# Sequence changes in a minibinder designed against a DUF6919 domain

The target is a DUF6919 domain-containing protein from a Planctomycetota bacterium.

Target sequence: MAATDWSTAASFEDLCLLTAHFLGGTLGTFPGWLASYLDGETEELAPVLTALNLGGFLTVASQQGHPPTNEPDGHRRARRTFVMGFASPASAAHLAGLASSTEGDLRLDVFSPTTAPDPGSTPCSETMPGDLQTSGRGEAETSVLPVGLLDGEPFLIAGHDAATRELEIFSEYCQAEAIAALARCSWISAVDLAWARRPLLWDTLRNALAPTN

Starting minibinder: SKLWEEFRAMLKKSRKALREAKAAAGSQEEFQAEVKKILKKSLKQFKEIMAKVRAKHGNPKALILLETEWWLSLVGRTQKNVFGKPSDPFDL

Modelled complex:
Amino acid sequence: MAATDWSTAASFEDLCLLTAHFLGGTLGTFPGWLASYLDGETEELAPVLTALNLGGFLTVASQQGHPPTNEPDGHRRARRTFVMGFASPASAAHLAGLASSTEGDLRLDVFSPTTAPDPGSTPCSETMPGDLQTSGRGEAETSVLPVGLLDGEPFLIAGHDAATRELEIFSEYCQAEAIAALARCSWISAVDLAWARRPLLWDTLRNALAPTN
Amino acid sequence: SKLWEEFRAMLKKSRKALREAKAAAGSQEEFQAEVKKILKKSLKQFKEIMAKVRAKHGNPKALILLETEWWLSLVGRTQKNVFGKPSDPFDL
């Protein structure tokens, strides 16, 4: 049975289909979003994001890159292209196999599911340092990858495991069965390392997750 | 991670207030006005948390992580989706 809204989703596939409907404009809500319409940047990406969702990568956050640019508010900004979200076990395995061959151009981080019995399989991810103010835990433990610069300084980061945060947000919309399914998926952080707008990340992910791969 | 728990609680409360504002609003104009009020309150609370982290830790990576979490979980989604403005976590 296909879910018609977030509260009826029961599987990862249901969540991906609902996301595709949101991206296509036939569903007016997405967990954590308030508007029923996509912004212009996300609207531009809707076809590729839809393809990723149908291929087993539930996309939660995304951004197009651009080179350092002076903006009307007087600030100079740069951005990397990125997408983050949850991948099915099969898609996660495929993306993990791809990560080394794209090193140098892309950074693909694949994190173990929050339910996984082997915590040592998580790459170098850091959640928010839980003991920011506690002794013995240094900043070197936190791996950060800037995806936004504001006047030359890091503003936004990627490359960290945000699964717990997103599970919390989704739990405000979805039933426990869907959350359990999502918790068994891997969090993915996928970044094009160039400070530029280019299709490399999208082409790579779309090809990797195409049904005939 | 008392500060982290305080931060997450603030985000959760803000997300709840935003959902209630959407459900209660009789027009887009009314909704946008309420969202702006909620985001300004959230920004004030976020700045207070940032100040505590800076005073206790002095760790710039911790501040960047908090800023990213505030942006990705609350403000960036809301600001872009409701107002159509460029993303800036501190320019409300």

All structures and changes in binding described here are computational predictions, and none has been checked by experiment.

## Step 1: R19Q, K56N and L65Q

With R19Q, K56N and L65Q, the binder ranks lower than the starting design, its parent sequence. No reliable bound arrangement emerges, so only the old contacts can be read. In binder helix 1, R19 forms a salt bridge with target E172, while L65 in helix 3 rests against target P129 and I157. Glutamine supplies neither the charge nor the nonpolar surface, which may explain the decline. Binder K56 has no lasting contact to lose.

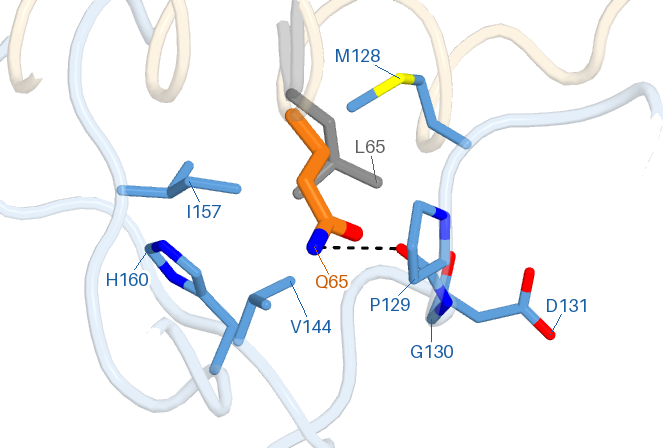
Binder L65Q near target P129, V144 and I157, with the old side chain gray, the new one orange and target residues blue. Each close-up shows one of several predicted models, with close polar atoms joined by dashes; only those that persist from model to model count as bonds in the text.

## Step 2: E69N, N81Y and S87Q

The combination of E69N, N81Y and S87Q outperforms the parent sequence in silico by a wide margin. In helix 3, Y81 keeps the asparagine's contacts with target W33 and A35 and extends to D39, plausibly because its ring covers more of this loop. Binder N69 trades a salt bridge to target R165 and a hydrogen bond to H160 for a hydrogen bond to R165. Q87, in a binder loop, stays clear of the target. Credit cannot be divided, and all three replacements enter the parent sequence.

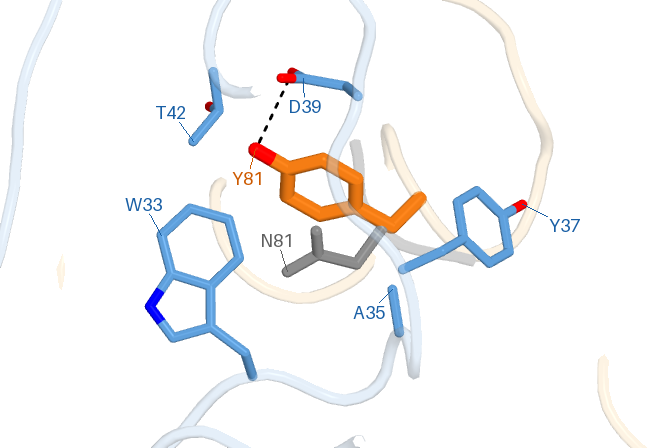
Binder N81Y beside target W33, A35 and D39.

## Step 3: K56N, H57T and L72A

Introducing K56N, H57T and L72A gives a variant that ranks far lower. Binder L72 lies against target L156 and R165, but alanine reaches only R165, probably leaving a hydrophobic gap. Nearby, binder T68 and N69 lose their hydrogen bonds to the target. In helix 2, T57 only grazes target G130, which histidine contacts, and position 56 remains uninvolved. The parent sequence is retained.

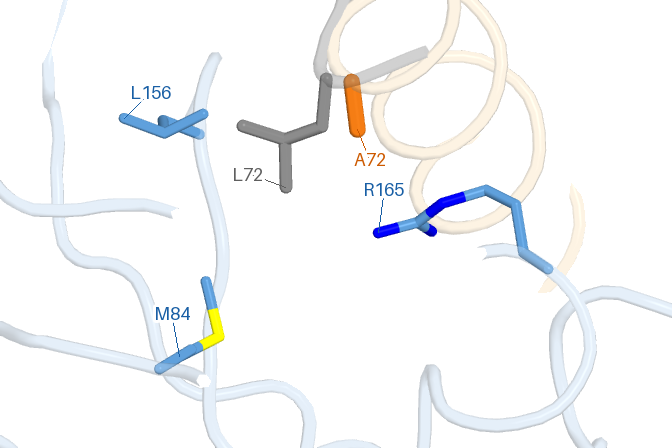
Binder L72A with target M84, L156 and R165.

## Step 4: F31Y, K61A and L72F

A variant carrying F31Y, K61A and L72F underperforms heavily in silico. Binder F72 reaches target A61, F82 and M84 as well as L156, though it leaves R165. Meanwhile, binder Y31 nearly loses touch with target L34, and K61A removes a hydrogen bond to the backbone of target E141. These losses may outweigh the added burial, or the ring itself may fit poorly.

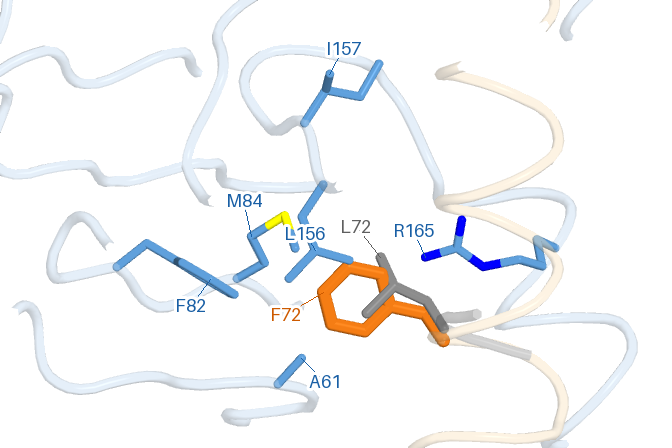
Binder L72F among target A61, F82, M84, L156 and R165.

## Step 5: R15N, L72W and K80R

Together, R15N, L72W and K80R rank far below the parent sequence. The complex cannot be modelled with confidence. R15N removes the charge that pairs with target E172, and tryptophan may be too bulky for leucine's place beside target L156 and R165. K80R keeps a positive charge for target D39, making it the mildest change chemically.

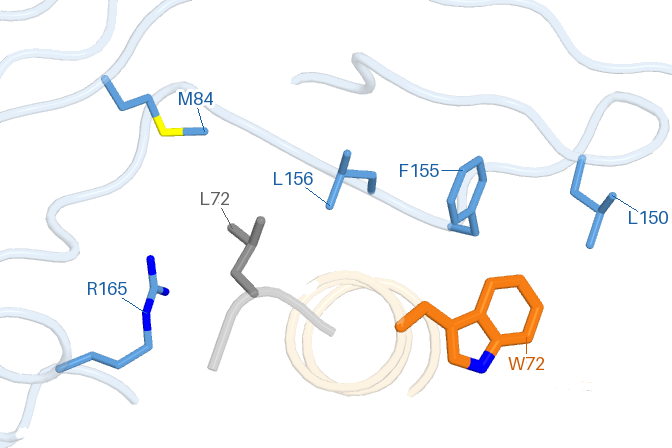
Binder L72W laid onto the parent's pose, near target F155, L156 and R165.

## Step 6: R8L, L72R and Y81W

The replacements R8L, L72R and Y81W also rank far lower, and the binder's placement is again uncertain. Leucine cannot reproduce the salt bridge from binder R8 to target E168. Arginine at position 72 would bring a charge against hydrophobic target L156 and positive R165, while tryptophan would need more room along the target's W33–D39 loop. Any of these could contribute.

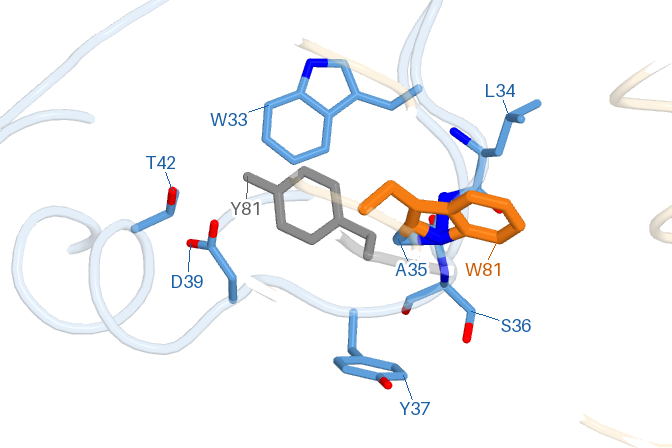
Binder Y81W near target W33, A35 and D39.

## Step 7: N69S, S73V and Y81H

With N69S, S73V and Y81H, the design underperforms in silico, and its pose moves. The short S69 loses the hydrogen bond to target R165, and H81 retains target W33 but gives up A35 and D39. Binder V73 makes firmer contact with R165 than serine does. The reduced reach at positions 69 and 81 is a plausible cause.

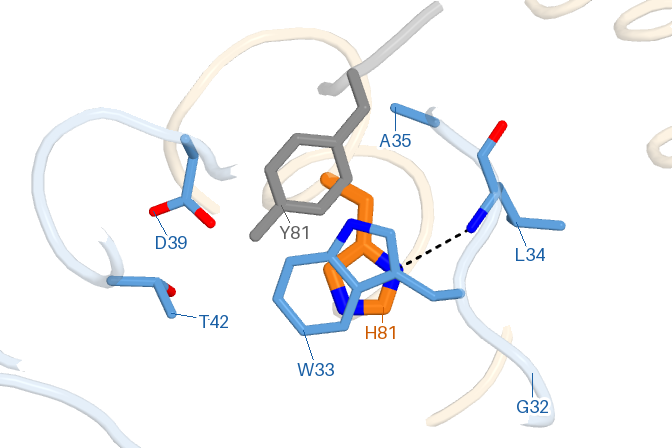
Binder Y81H alongside target W33, A35 and D39.

## Step 8: F7L, E67K and S73V

Combining F7L, E67K and S73V yields a design that ranks higher. Neither position 7 nor 67 holds a steady target contact, before or after. V73 in helix 3 again meets target R165, whose aliphatic stem may suit valine better than serine. The binder shifts: its L65 gains target P154, L66 gains H160 and R15 recovers a salt bridge to E168, while I64 and T68 release I157. Since S73V also appears in step 7, it does not guarantee a gain. All three replacements join the parent sequence.

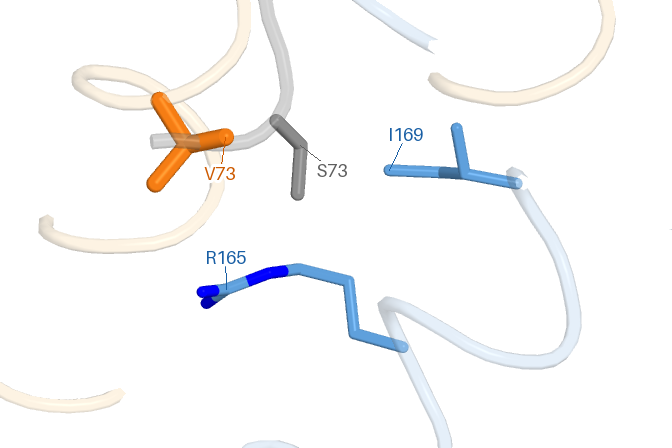
Binder S73V next to target R165 and I169.

## Step 9: W4F, A62K and Y81Q

Against this new parent sequence, W4F, A62K and Y81Q rank lower. Binder Y81 spans target W33, A35 and D39 and now hydrogen-bonds to D39. Glutamine keeps W33 and bonds to the L34 backbone, but loses the rest. As the pose shifts, binder F4 meets target T127 instead of P129, and K62 finds no partner. Reduced aromatic coverage may be responsible.

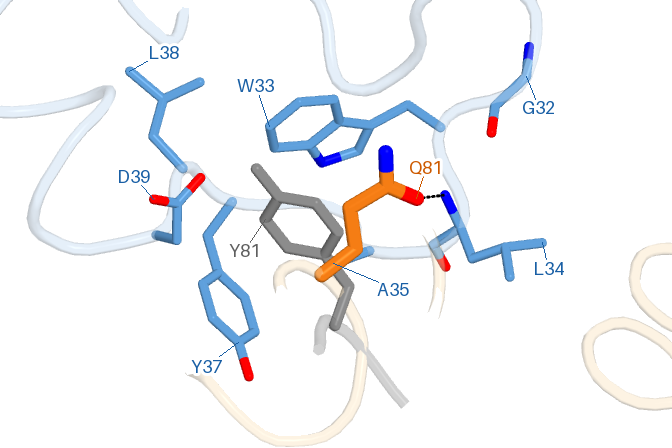
Binder Y81Q with target W33, L34, A35 and D39.

## Step 10: W4I, V82I and P89Y

The set W4I, V82I and P89Y underperforms the parent sequence in silico. Binder I4 loses the contact with target P129, a residue that suits a broad aromatic ring. Although larger than valine, I82 loses target L34, and Y89 stays unengaged. New contacts between binder W70 and target E126 apparently do not compensate.

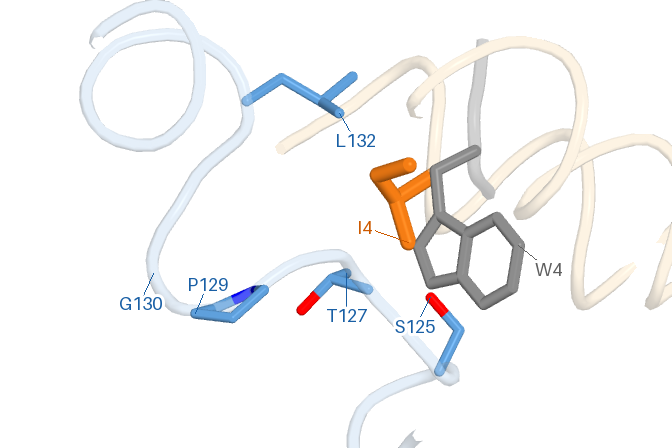
Binder W4I near target T127, P129 and G130.

## Step 11: R19L, L72F and V82I

A large drop in rank follows R19L, L72F and V82I. Binder L19 touches target L34 and Y173 but forfeits the salt bridge to E172. F72 contacts target F155, just as leucine now does, while I82 again loses L34. The backbone hydrogen bond between binder R77 and target L34 also disappears. Added hydrophobic contact seems a poor substitute for these interactions.

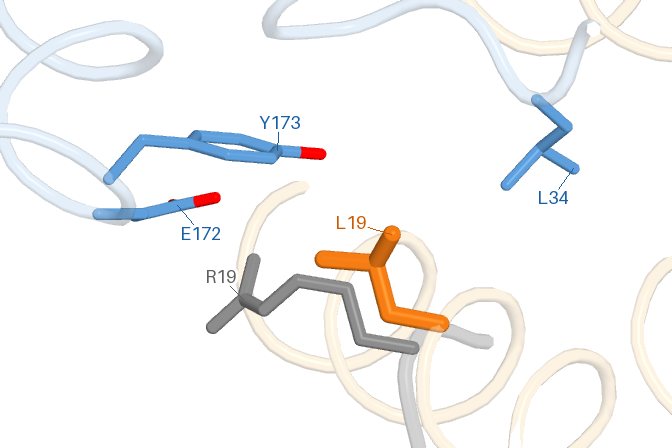
Binder R19L with target L34, E172 and Y173.

## Step 12: S1R, W4S and T78Y

The variant with S1R, W4S and T78Y ranks lower. Position 1 remains free, and the small S4 loses target P129, only brushing T127. In helix 3, Y78 adds target G32 to its L34 contact, but binder R77 loses its backbone bond to L34 and V82 loses contact with it too. The ring may crowd its neighbours away from the loop.

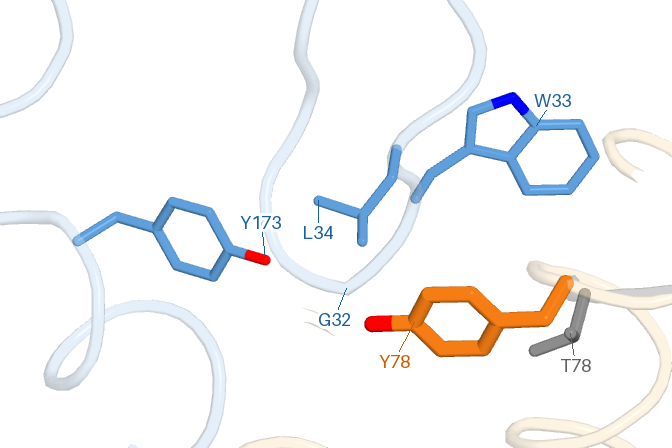
Binder T78Y beside target G32, W33 and L34.

## Step 13: W4F, K56E and Y81Q

Pairing W4F and Y81Q with K56E underperforms in silico. Neither binder F4 nor E56 engages the target consistently, and Q81 again gives up target A35 and D39 while bonding to the L34 backbone. The resemblance to step 9 implicates the shared replacements, without separating them.

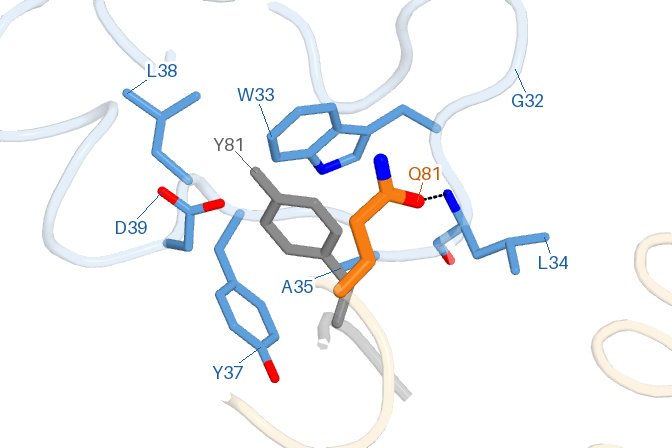
Binder Y81Q against target W33, L34, A35 and D39.

## Step 14: L3I, R15E and L66M

With L3I, R15E and L66M, the binder ranks far lower, and no dependable pose is found. Binder R15 bridges target E168 and E172, so glutamate would turn attraction into repulsion, the likeliest explanation. Methionine may also fit less well than binder L66 against target V144, I157 and H160. Binder L3 has no steady contact.

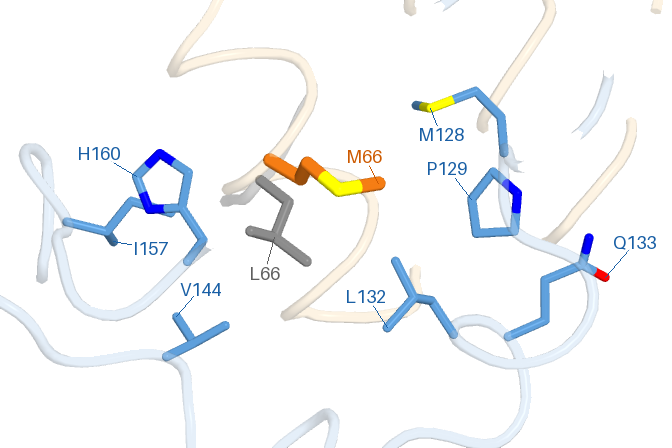
Binder L66M near target V144, I157 and H160.

## Step 15: S1D, R8H and A62L

The design bearing S1D, R8H and A62L underperforms by a large margin in silico. Histidine, shorter and mostly neutral, loses the salt bridge from binder position 8 to target E168, and D1 contacts nothing. Binder L62 gains target L132, Q133, T134 and V144, but the pose shifts and binder L66 and N69 lose target H160 and I157, respectively. The added bulk may displace helix 3.

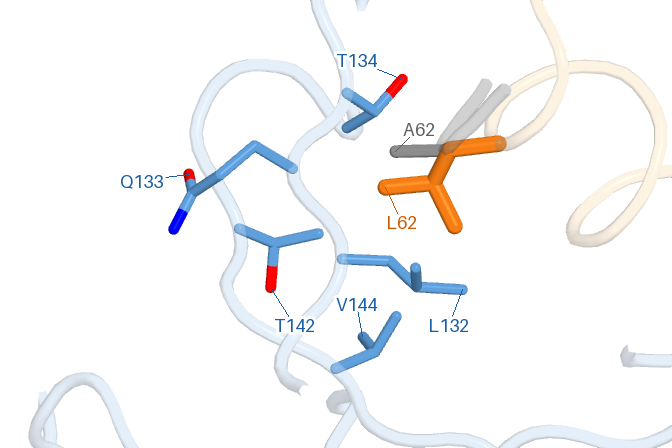
Binder A62L among target L132, Q133, T134 and V144.

## Step 16: S1L, L18V and K22E

S1L, L18V and K22E together rank far below the parent sequence. In helix 1, the shorter V18 no longer reaches target L34, and E22 loses lysine's hydrogen bond to the backbone of target A35. Position 1 stays free. The binder moves, and its R19 loses the salt bridge to target E172, suggesting that these loop contacts help position the helix.

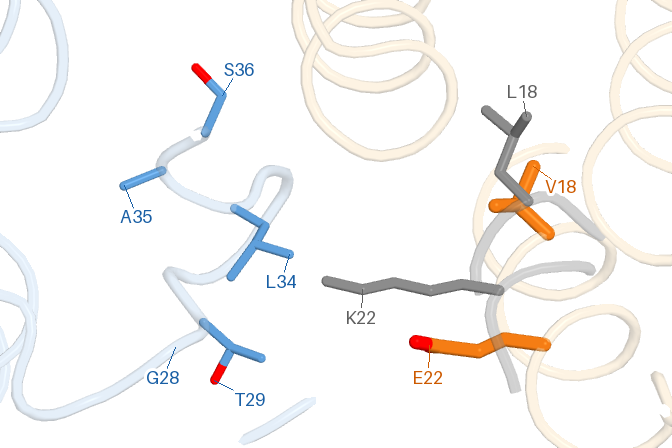
Binder K22E and L18V beside target L34, A35 and S36.

## Step 17: S1I, R8E and N69D

Ranking falls steeply with S1I, R8E and N69D. Binder D69 keeps asparagine's current contacts with target I157 and H160 and adds a salt bridge to R165. However, E8 loses the bridge to target E168 and probably repels it, and the pose shifts. Binder I1 is uninvolved. The charge reversal could mask any benefit from aspartate.

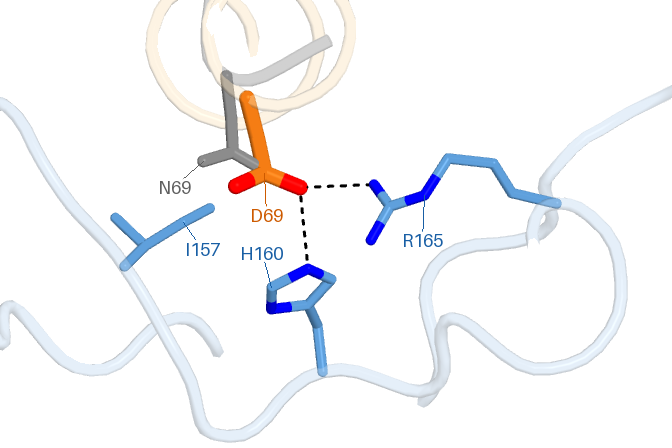
Binder N69D with target I157, H160 and R165.

## Step 18: W4F, N69H and R77I

The variant combining W4F, N69H and R77I underperforms severely in silico, with no trustworthy bound model. Despite lying near positive target R165, binder R77 forms a salt bridge to E166, contacts G32 and W33, and bonds backbone to backbone with L34. Isoleucine lacks its reach and charge, a probable cost, although altered contacts at positions 4 and 69 may contribute.

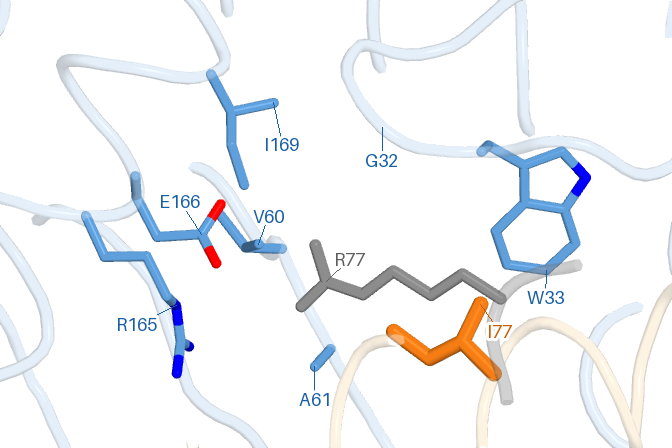
Binder R77I near target G32, W33, R165 and E166.

## The resulting design and the target's preferences

The best design comes from step 8 and carries F7L, E67K, E69N, S73V, N81Y and S87Q. It ranks far higher than the starting design, and its interface is predicted with confidence.

Final sequence: SKLWEELRAMLKKSRKALREAKAAAGSQEEFQAEVKKILKKSLKQFKEIMAKVRAKHGNPKALILLKTNWWLVLVGRTQKYVFGKPQDPFDL

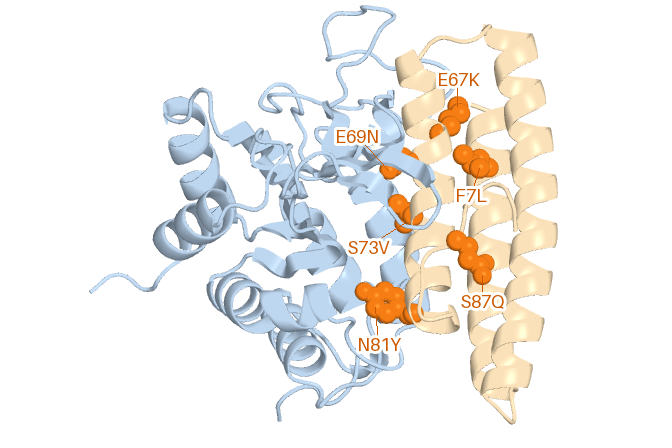
The final complex, with the target pale blue, the binder pale orange and side chains that differ from the start as orange spheres.

Because replacements are always made in groups, preferences at single positions remain inferences. The predictions favor long, positive side chains at binder positions 8, 15 and 19, facing the target's acidic E168 and E172. Binder R77 and K80 similarly pair with target E166 and with D39 and E41.

Along the target's G32–D39 loop, the predictions favor tyrosine at binder position 81, with L18, T78 and V82 around target L34 and K22 bonding to the A35 backbone. Binder leucines 65, 66 and 72 cover the target's P154–I157 strand, and W4 meets target P129. Near target H160 and R165, the favored binder combination is polar N69 with nonpolar W70 and V73.

The changes to avoid, on these predictions, are removing or reversing the positive charges of helix 1, shrinking W4, and replacing L72 or Y81 with the smaller or larger residues tried. Extra bulk at binder positions 62 and 78 also warrants caution, since the new contacts it makes come with the loss of established ones.